Recognition of a TIGR01244 family phosphatase by a nanobody

The site on this Paracoccaceae phosphatase posed a problem of mixed chemistry. Charged side chains, which are costly to take out of water without a partner, lay beside glycine, alanine and methionine, which offer mostly nonpolar surface. A binder had to accommodate both within one small area.

Target sequence: MNIRKVASDIAVSDQLGPKDLPLVRSLGYRSVVCNRPDGESGDQPLFESVQTAAELSDIATRYLPIVSGAPTPDAIDEMRILIRELPKPILLYCRSGARSAMLVEAALAGRSDQ

Starting nanobody (VHH): EVQLVESGGGVVQPGGSLRLSCVASRITLDDLDIAWYRQTPGNQRDWLATIEDPDLISYADSVKGRFTVSRDNAKNTVYLQMNSLRPEDTALYYCRDMINMYWGQGTLVTVSS

This is the structural model for those sequences.
Amino acid sequence: MNIRKVASDIAVSDQLGPKDLPLVRSLGYRSVVCNRPDGESGDQPLFESVQTAAELSDIATRYLPIVSGAPTPDAIDEMRILIRELPKPILLYCRSGARSAMLVEAALAGRSDQ
Amino acid sequence: EVQLVESGGGVVQPGGSLRLSCVASRITLDDLDIAWYRQTPGNQRDWLATIEDPDLISYADSVKGRFTVSRDNAKNTVYLQMNSLRPEDTALYYCRDMINMYWGQGTLVTVSS
Repeated sequence: MNIRKVASDIAVSDQLGPKDLPLVRSLGYRSVVCNRPDGESGDQPLFESVQTAAELSDIATRYLPIVSGAPTPDAIDEMRILIRELPKPILLYCRSGARSAMLVEAALAGRSDQ
Repeated sequence: EVQLVESGGGVVQPGGSLRLSCVASRITLDDLDIAWYRQTPGNQRDWLATIEDPDLISYADSVKGRFTVSRDNAKNTVYLQMNSLRPEDTALYYCRDMINMYWGQGTLVTVSS
């Protein structure tokens, strides 16, 4: 589990498993966003398994899969809503965190520095 | 801290090919996801391609079929093979560490008659 900050109150990581969620909570994260589509790899935990473990650890979850490449305009719009509404700090993940980082960067890029 | 150095830029005629290299220092590229971007003067950097793992490579529609990304872990290098180059491909080309969000310095590609 390789967590790194990409913005104030927002971090990204590689793939999370259900067993990681107690540690994620102890690090202070209050929300997890899954950006990895289920079924991308045979050894990949299902989002539902991560969601169930997050609920036990008092972590809000959202599923916003990014299939590959740059995030779509719709995904960027949804991520802007999630950044506004989710309890912070927010941890996003995909396979490596790269797609999650691109998504957050795109979601923040169209905004005036306020 | 990762340092990325692009090389292989130059002047080429339309229809020609170039291969760009992105070499990392201080960390191995097999632990990193690398993306290629390009930038023309006065514009934002445009995403072109990402290699997350040998099995997960994605391309922007504008370069799909013409550009190919590959990784040589023995040389700690990611390549961008650019074929069927057009004048509109003229730009400063960057590789980017998508794990740590660091940019390389850029290498200039000029496609002209």

Residues are numbered sequentially along each chain, without an antibody numbering scheme. All structures and effects described here were computed by modelling, and none was measured.

In the starting model, the nanobody's D33, E52 and D53 formed salt bridges with R95 in a target loop, and its R96 paired with the target's helical E105. Nanobody W47 lay against target G69, A70 and M102, while nanobody M98 covered target A98 and M102. Each mutant was compared with the parent sequence, meaning the best design up to that point.

Mutant 1. P54N replaced a CDR2 proline that made no steady contact with the target. Predicted affinity increased, and the substitution entered the parent sequence. N54 only grazed target R95, while nanobody E52 lost a salt bridge to target R99 and nanobody S58 lost a hydrogen bond to the backbone of target G69. These contacts did not explain the gain, although removing the proline ring may have let the loop settle differently.

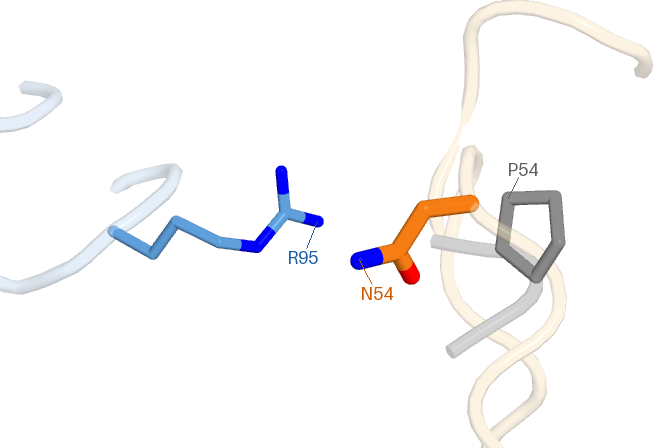
P54N beside target R95, with the old side chain in gray, the new one in orange and the target in blue. Each close-up shows one of several predicted models, with close polar atoms joined by dashes; the discussion ignores those that don't recur across predictions.

Mutant 2. D33L altered a CDR1 aspartate that formed a salt bridge with target R95 and a hydrogen bond with target S96. The result was a decrease in predicted affinity. Leucine rested against S96 but could make neither polar interaction, and nonpolar contact was apparently a poor exchange for them.

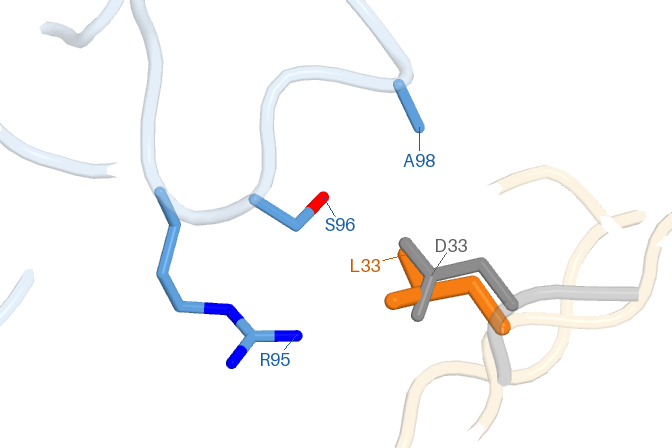
D33L with target R95, S96 and A98.

Mutant 3. D30S and I34M changed two CDR1 residues, neither in steady contact with the target. Predicted affinity rose, and both substitutions were carried forward. The new residues also stayed clear of the target, so any benefit was probably indirect, perhaps through loop shape or packing within the nanobody. Their separate contributions were unknown.

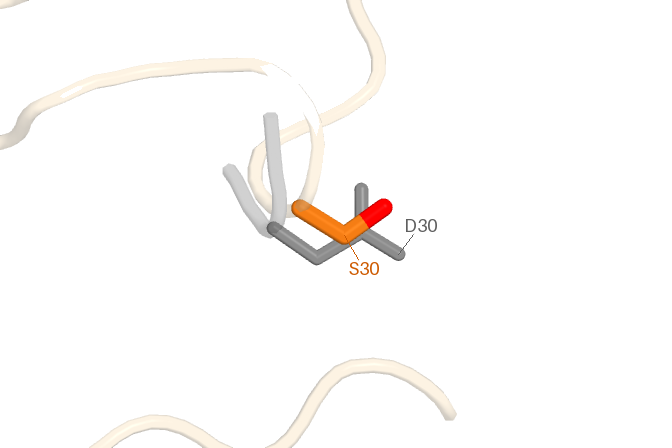
D30S, with no target residue near enough to be drawn.

Mutant 4. D33T, D53Q and M101N were combined. Both aspartates had paired with target R95, D33 had also bonded to target S96, and M101 in CDR3 had lain against target A101. Predicted affinity decreased sharply, and the model gave no reliable binding arrangement. Removing two negative charges around one arginine was a plausible cause, but the polar replacement for methionine could also have contributed.

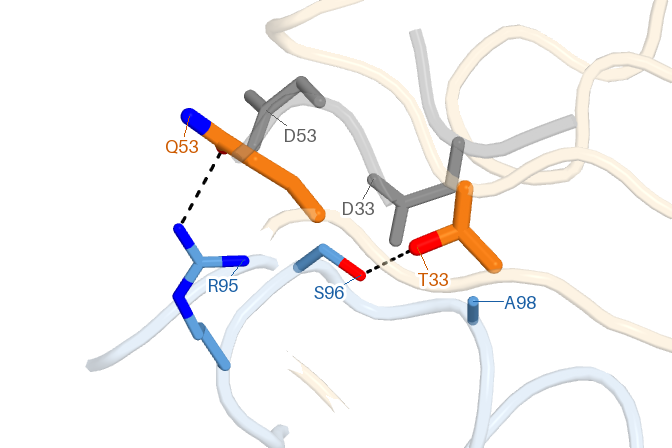
D33T and D53Q with target R95, S96 and A98.

Mutant 5. S58T and I99L were conservative substitutions in CDR2 and CDR3. S58 had skimmed target G69, while I99 had packed against target S96 and made a backbone hydrogen bond to target R4. A large decrease in predicted affinity followed. Yet L99 kept both interactions and T58 rested against target S68, so the contacts gave no clear reason. Each substitution changed side-chain branching near the backbone, which may have affected the local fit.

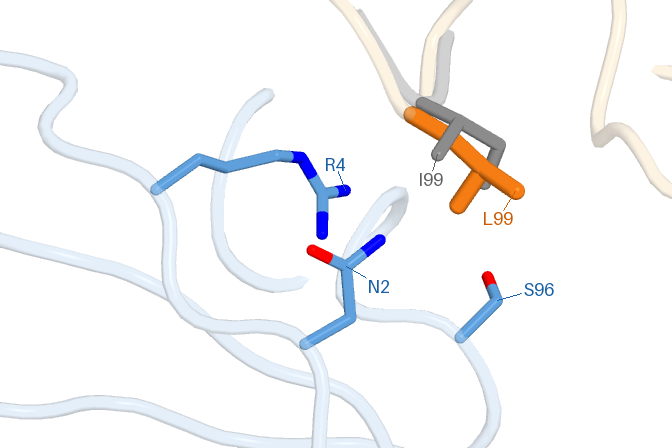
I99L with target N2, R4 and S96.

Mutant 6. N54S shortened the CDR2 asparagine at the edge of target R95. Predicted affinity fell. Serine made no steady target contact, although nanobody M98 gained contact with target A98. The slight reach of asparagine toward R95, or its influence on the loop, may have been useful.

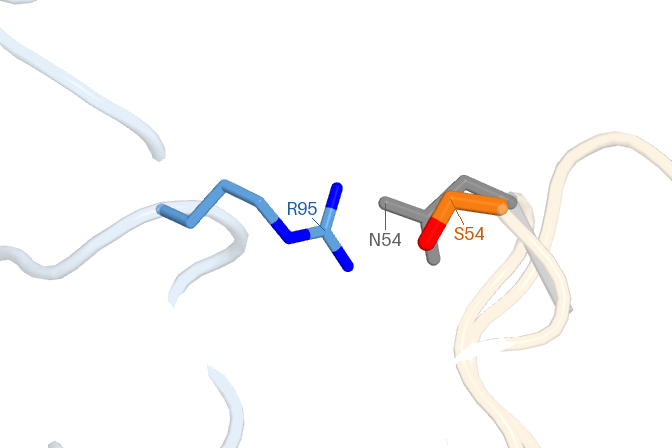
N54S near target R95.

Mutant 7. E52Y, I99L and M101K changed three contact residues. E52 had packed against and paired with target R95, I99 had engaged target R4 and S96, and M101 had touched target A101. This mutant showed a steep decrease in predicted affinity and could not be placed on the target with confidence. Losing an acid beside R95 and putting a charge against alanine were both chemically unpromising, but neither was separated from I99L.

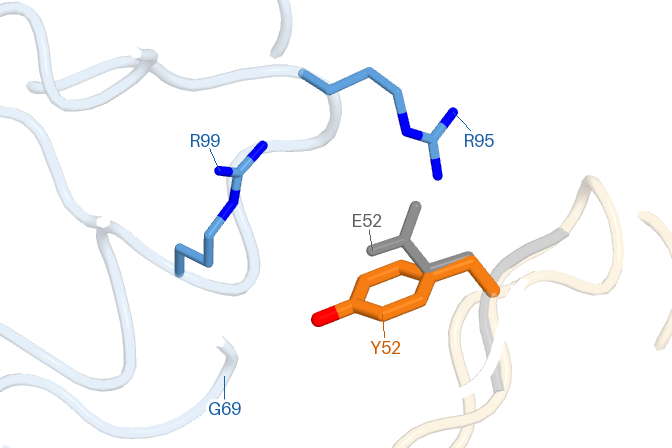
E52Y laid onto the parent's pose, with target G69, R95 and R99.

Mutant 8. D33E lengthened the acid that engaged target R95 and S96, and I99M unbranched the residue lying at target R4 and S96. Predicted affinity dropped greatly. All of those interactions persisted, and E33 added contact with target A98, leaving the loss unexplained by contacts. The longer, more flexible side chains may have cost more to hold in place, though either substitution could have been responsible.

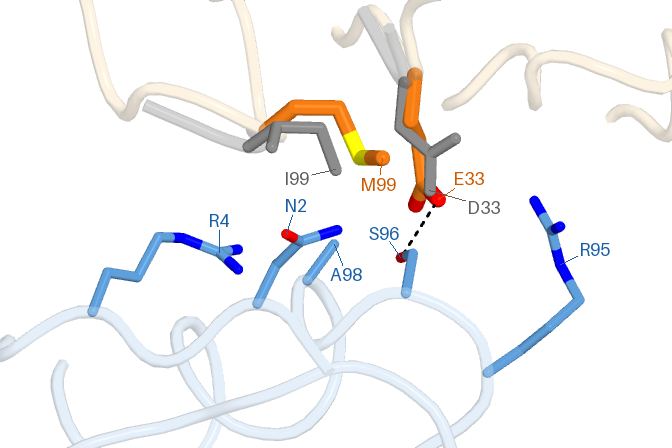
D33E and I99M with target N2, R4, R95, S96 and A98.

Mutant 9. D33A removed the carboxylate bound to target R95 and S96. Predicted affinity decreased. Alanine only brushed target S96 and A98. Elsewhere on the nanobody, E52 gained a hydrogen bond to S96, N54 packed against R95 and I99 against R4, but these adjustments did not compensate. Since small alanine and bulky leucine both fell short, the missing carboxylate was a likelier cause than crowding.

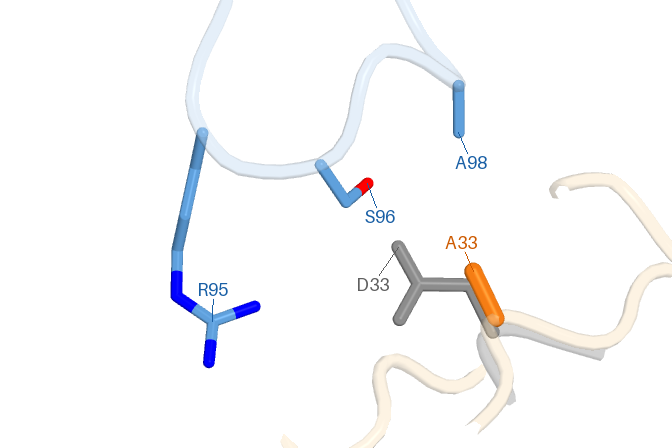
D33A with target R95, S96 and A98.

Mutant 10. D55G, S58Y and M101L were introduced together. D55 in CDR2 had no steady target contact, S58 barely reached target G69, and M101 lay on target A101. Predicted affinity increased, and all three joined the parent sequence. Y58 packed against target S68 and G69, L101 kept the A101 contact, and nanobody M98 gained contact with target A98, while G55 remained off the interface. An aromatic ring can lie close to the exposed backbone of a glycine, which made tyrosine a plausible contributor, but its effect was not isolated.

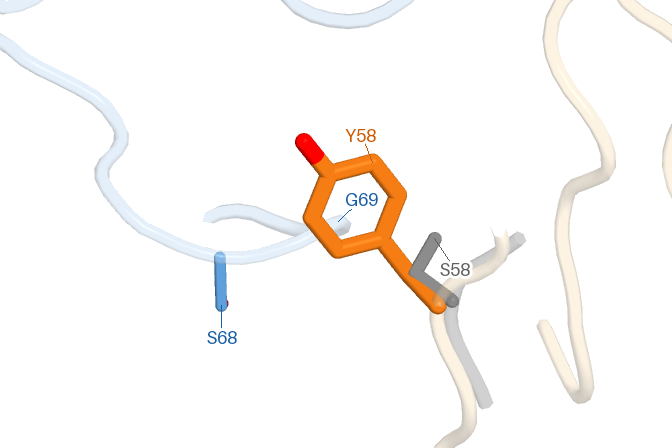
S58Y with target S68 and G69.

Mutant 11. D31R, D33F and Y58A affected a CDR1 residue with no steady contact, the aspartate at target R95 and S96, and the tyrosine over target S68 and G69. Predicted affinity was far lower. R31 found no partner, F33 touched only target A98, and A58 just reached target A70. Nanobody E52 also ceased to pack against R95. Weakening the polar cluster and the aromatic contact at once probably accounted for the decrease.

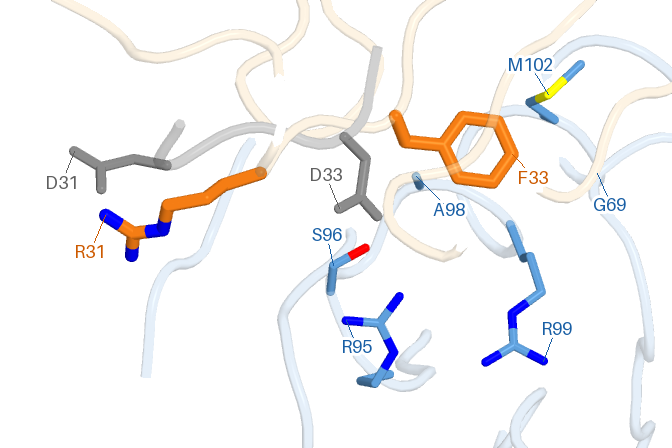
D31R and D33F with target G69, R95, S96, A98, R99 and M102.

Mutant 12. N54D placed a negative charge at the position bordering target R95. A decrease in predicted affinity resulted. Like asparagine, aspartate only grazed the arginine, and it formed no salt bridge. With nanobody D33, E52 and D53 already gathered there, another acid may have added repulsion without gaining a partner.

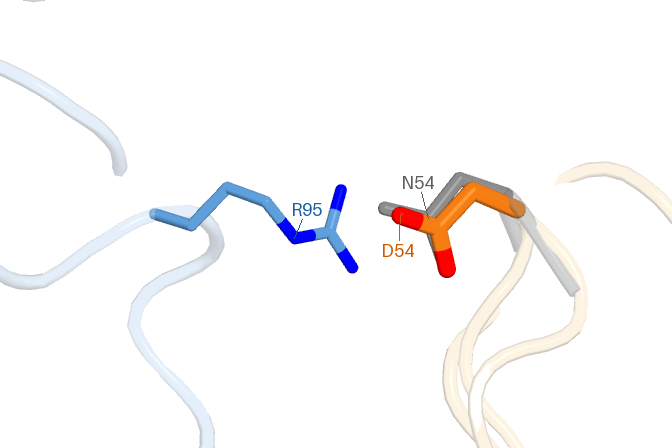
N54D near target R95.

Mutant 13. D33F and Y58A were combined with M98A. The original residues had engaged, respectively, target R95 and S96, target S68 and G69, and target A98 and M102. Predicted affinity decreased markedly. The nanobody shifted, bringing F33 against target A98, R99 and M102 and its T50 against target G69. Its A58 still touched S68, and its new alanine at 98 kept the methionine's partners, but E52 no longer packed on R95 and L101 left target A101. The added nonpolar contacts apparently could not replace the original fit.

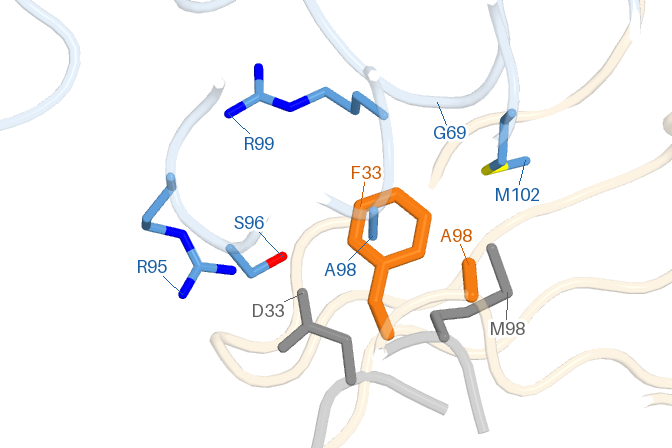
D33F and M98A with target G69, R95, S96, A98, R99 and M102.

Mutant 14. E52L and Y58D replaced an acid paired with target R95 and the ring lying on target S68 and G69. Predicted affinity fell steeply. Both new residues barely reached those partners, though the nanobody's framework Q44 gained contact with target A109. The likely problem was a double mismatch, with hydrocarbon facing a charge and a charge facing an uncharged loop.

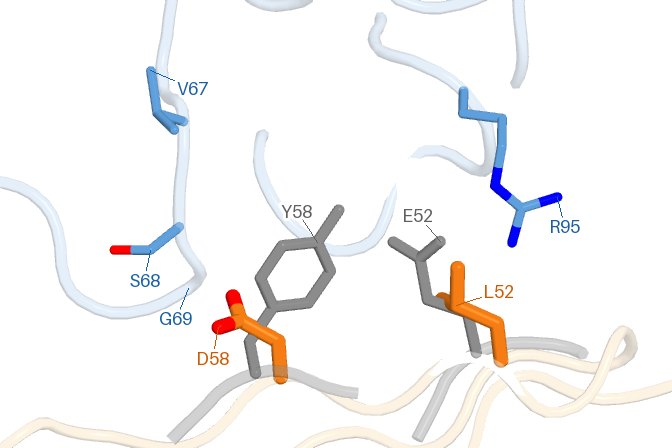
E52L and Y58D with target V67, S68, G69 and R95.

Mutant 15. D53Y exchanged another salt-bridge partner of target R95 for an aromatic residue. This single substitution caused a large decrease in predicted affinity. Y53 packed against R95 and nanobody Q44 reached target A109, but the salt bridge was gone, as was the packing of nanobody E52 on R95. Aromatic rings often associate well with arginine, yet here a compact carboxylate seemed much better suited.

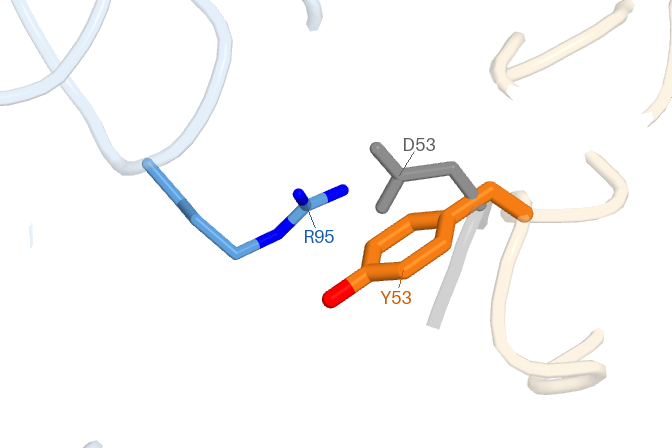
D53Y with target R95.

Mutant 16. D33T put a small hydroxyl-bearing residue in place of the aspartate at target R95 and S96. Predicted affinity declined. Threonine packed against target A98 but preserved neither polar interaction, suggesting that a hydroxyl could not stand in for the carboxylate.

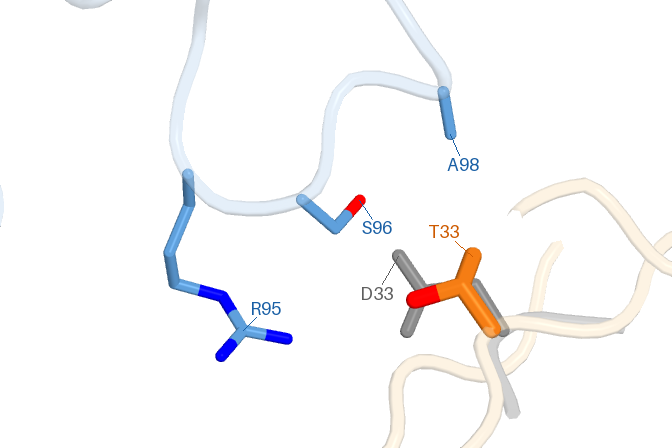
D33T with target R95, S96 and A98.

The best design was mutant 10, which carried D30S, I34M, P54N, D55G, S58Y and M101L. Its interface was modelled with confidence, and its predicted affinity was far higher than that of the starting nanobody.

Final sequence: EVQLVESGGGVVQPGGSLRLSCVASRITLSDLDMAWYRQTPGNQRDWLATIEDNGLIYYADSVKGRFTVSRDNAKNTVYLQMNSLRPEDTALYYCRDMINLYWGQGTLVTVSS

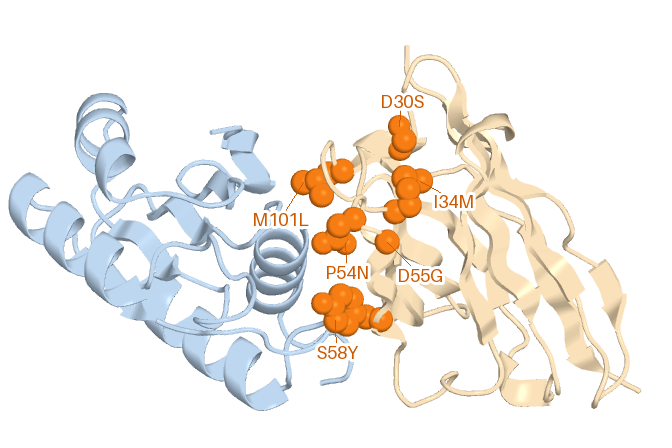
The final complex, with the target in pale blue, the nanobody in pale orange and the side chains that differ from the start as orange spheres.

The predictions favored a binder that met target R95 with three acids, at positions 33, 52 and 53. Single substitutions supported D33, which also bonded to target S96, and D53, whereas E52 was changed only in combinations. At the neighboring position 54, neutral asparagine was preferred to proline, serine or a further acid.

Around this cluster, the favored binder laid Y58 on target S68 and G69, W47 on target G69, A70 and M102, M98 on target A98 and M102, and L101 on target A101. Its I99 packed on target S96 and bonded through the backbone to target R4, and its R96 paired with target E105. These aromatic, aliphatic and basic choices were less firmly established, since W47 and R96 were never varied and the rest changed only in groups. The predictions argued against trading the acids at target R95 for uncharged side chains, even where new packing appeared, and suggested caution in shrinking Y58, replacing I99 or placing polar residues against target A101.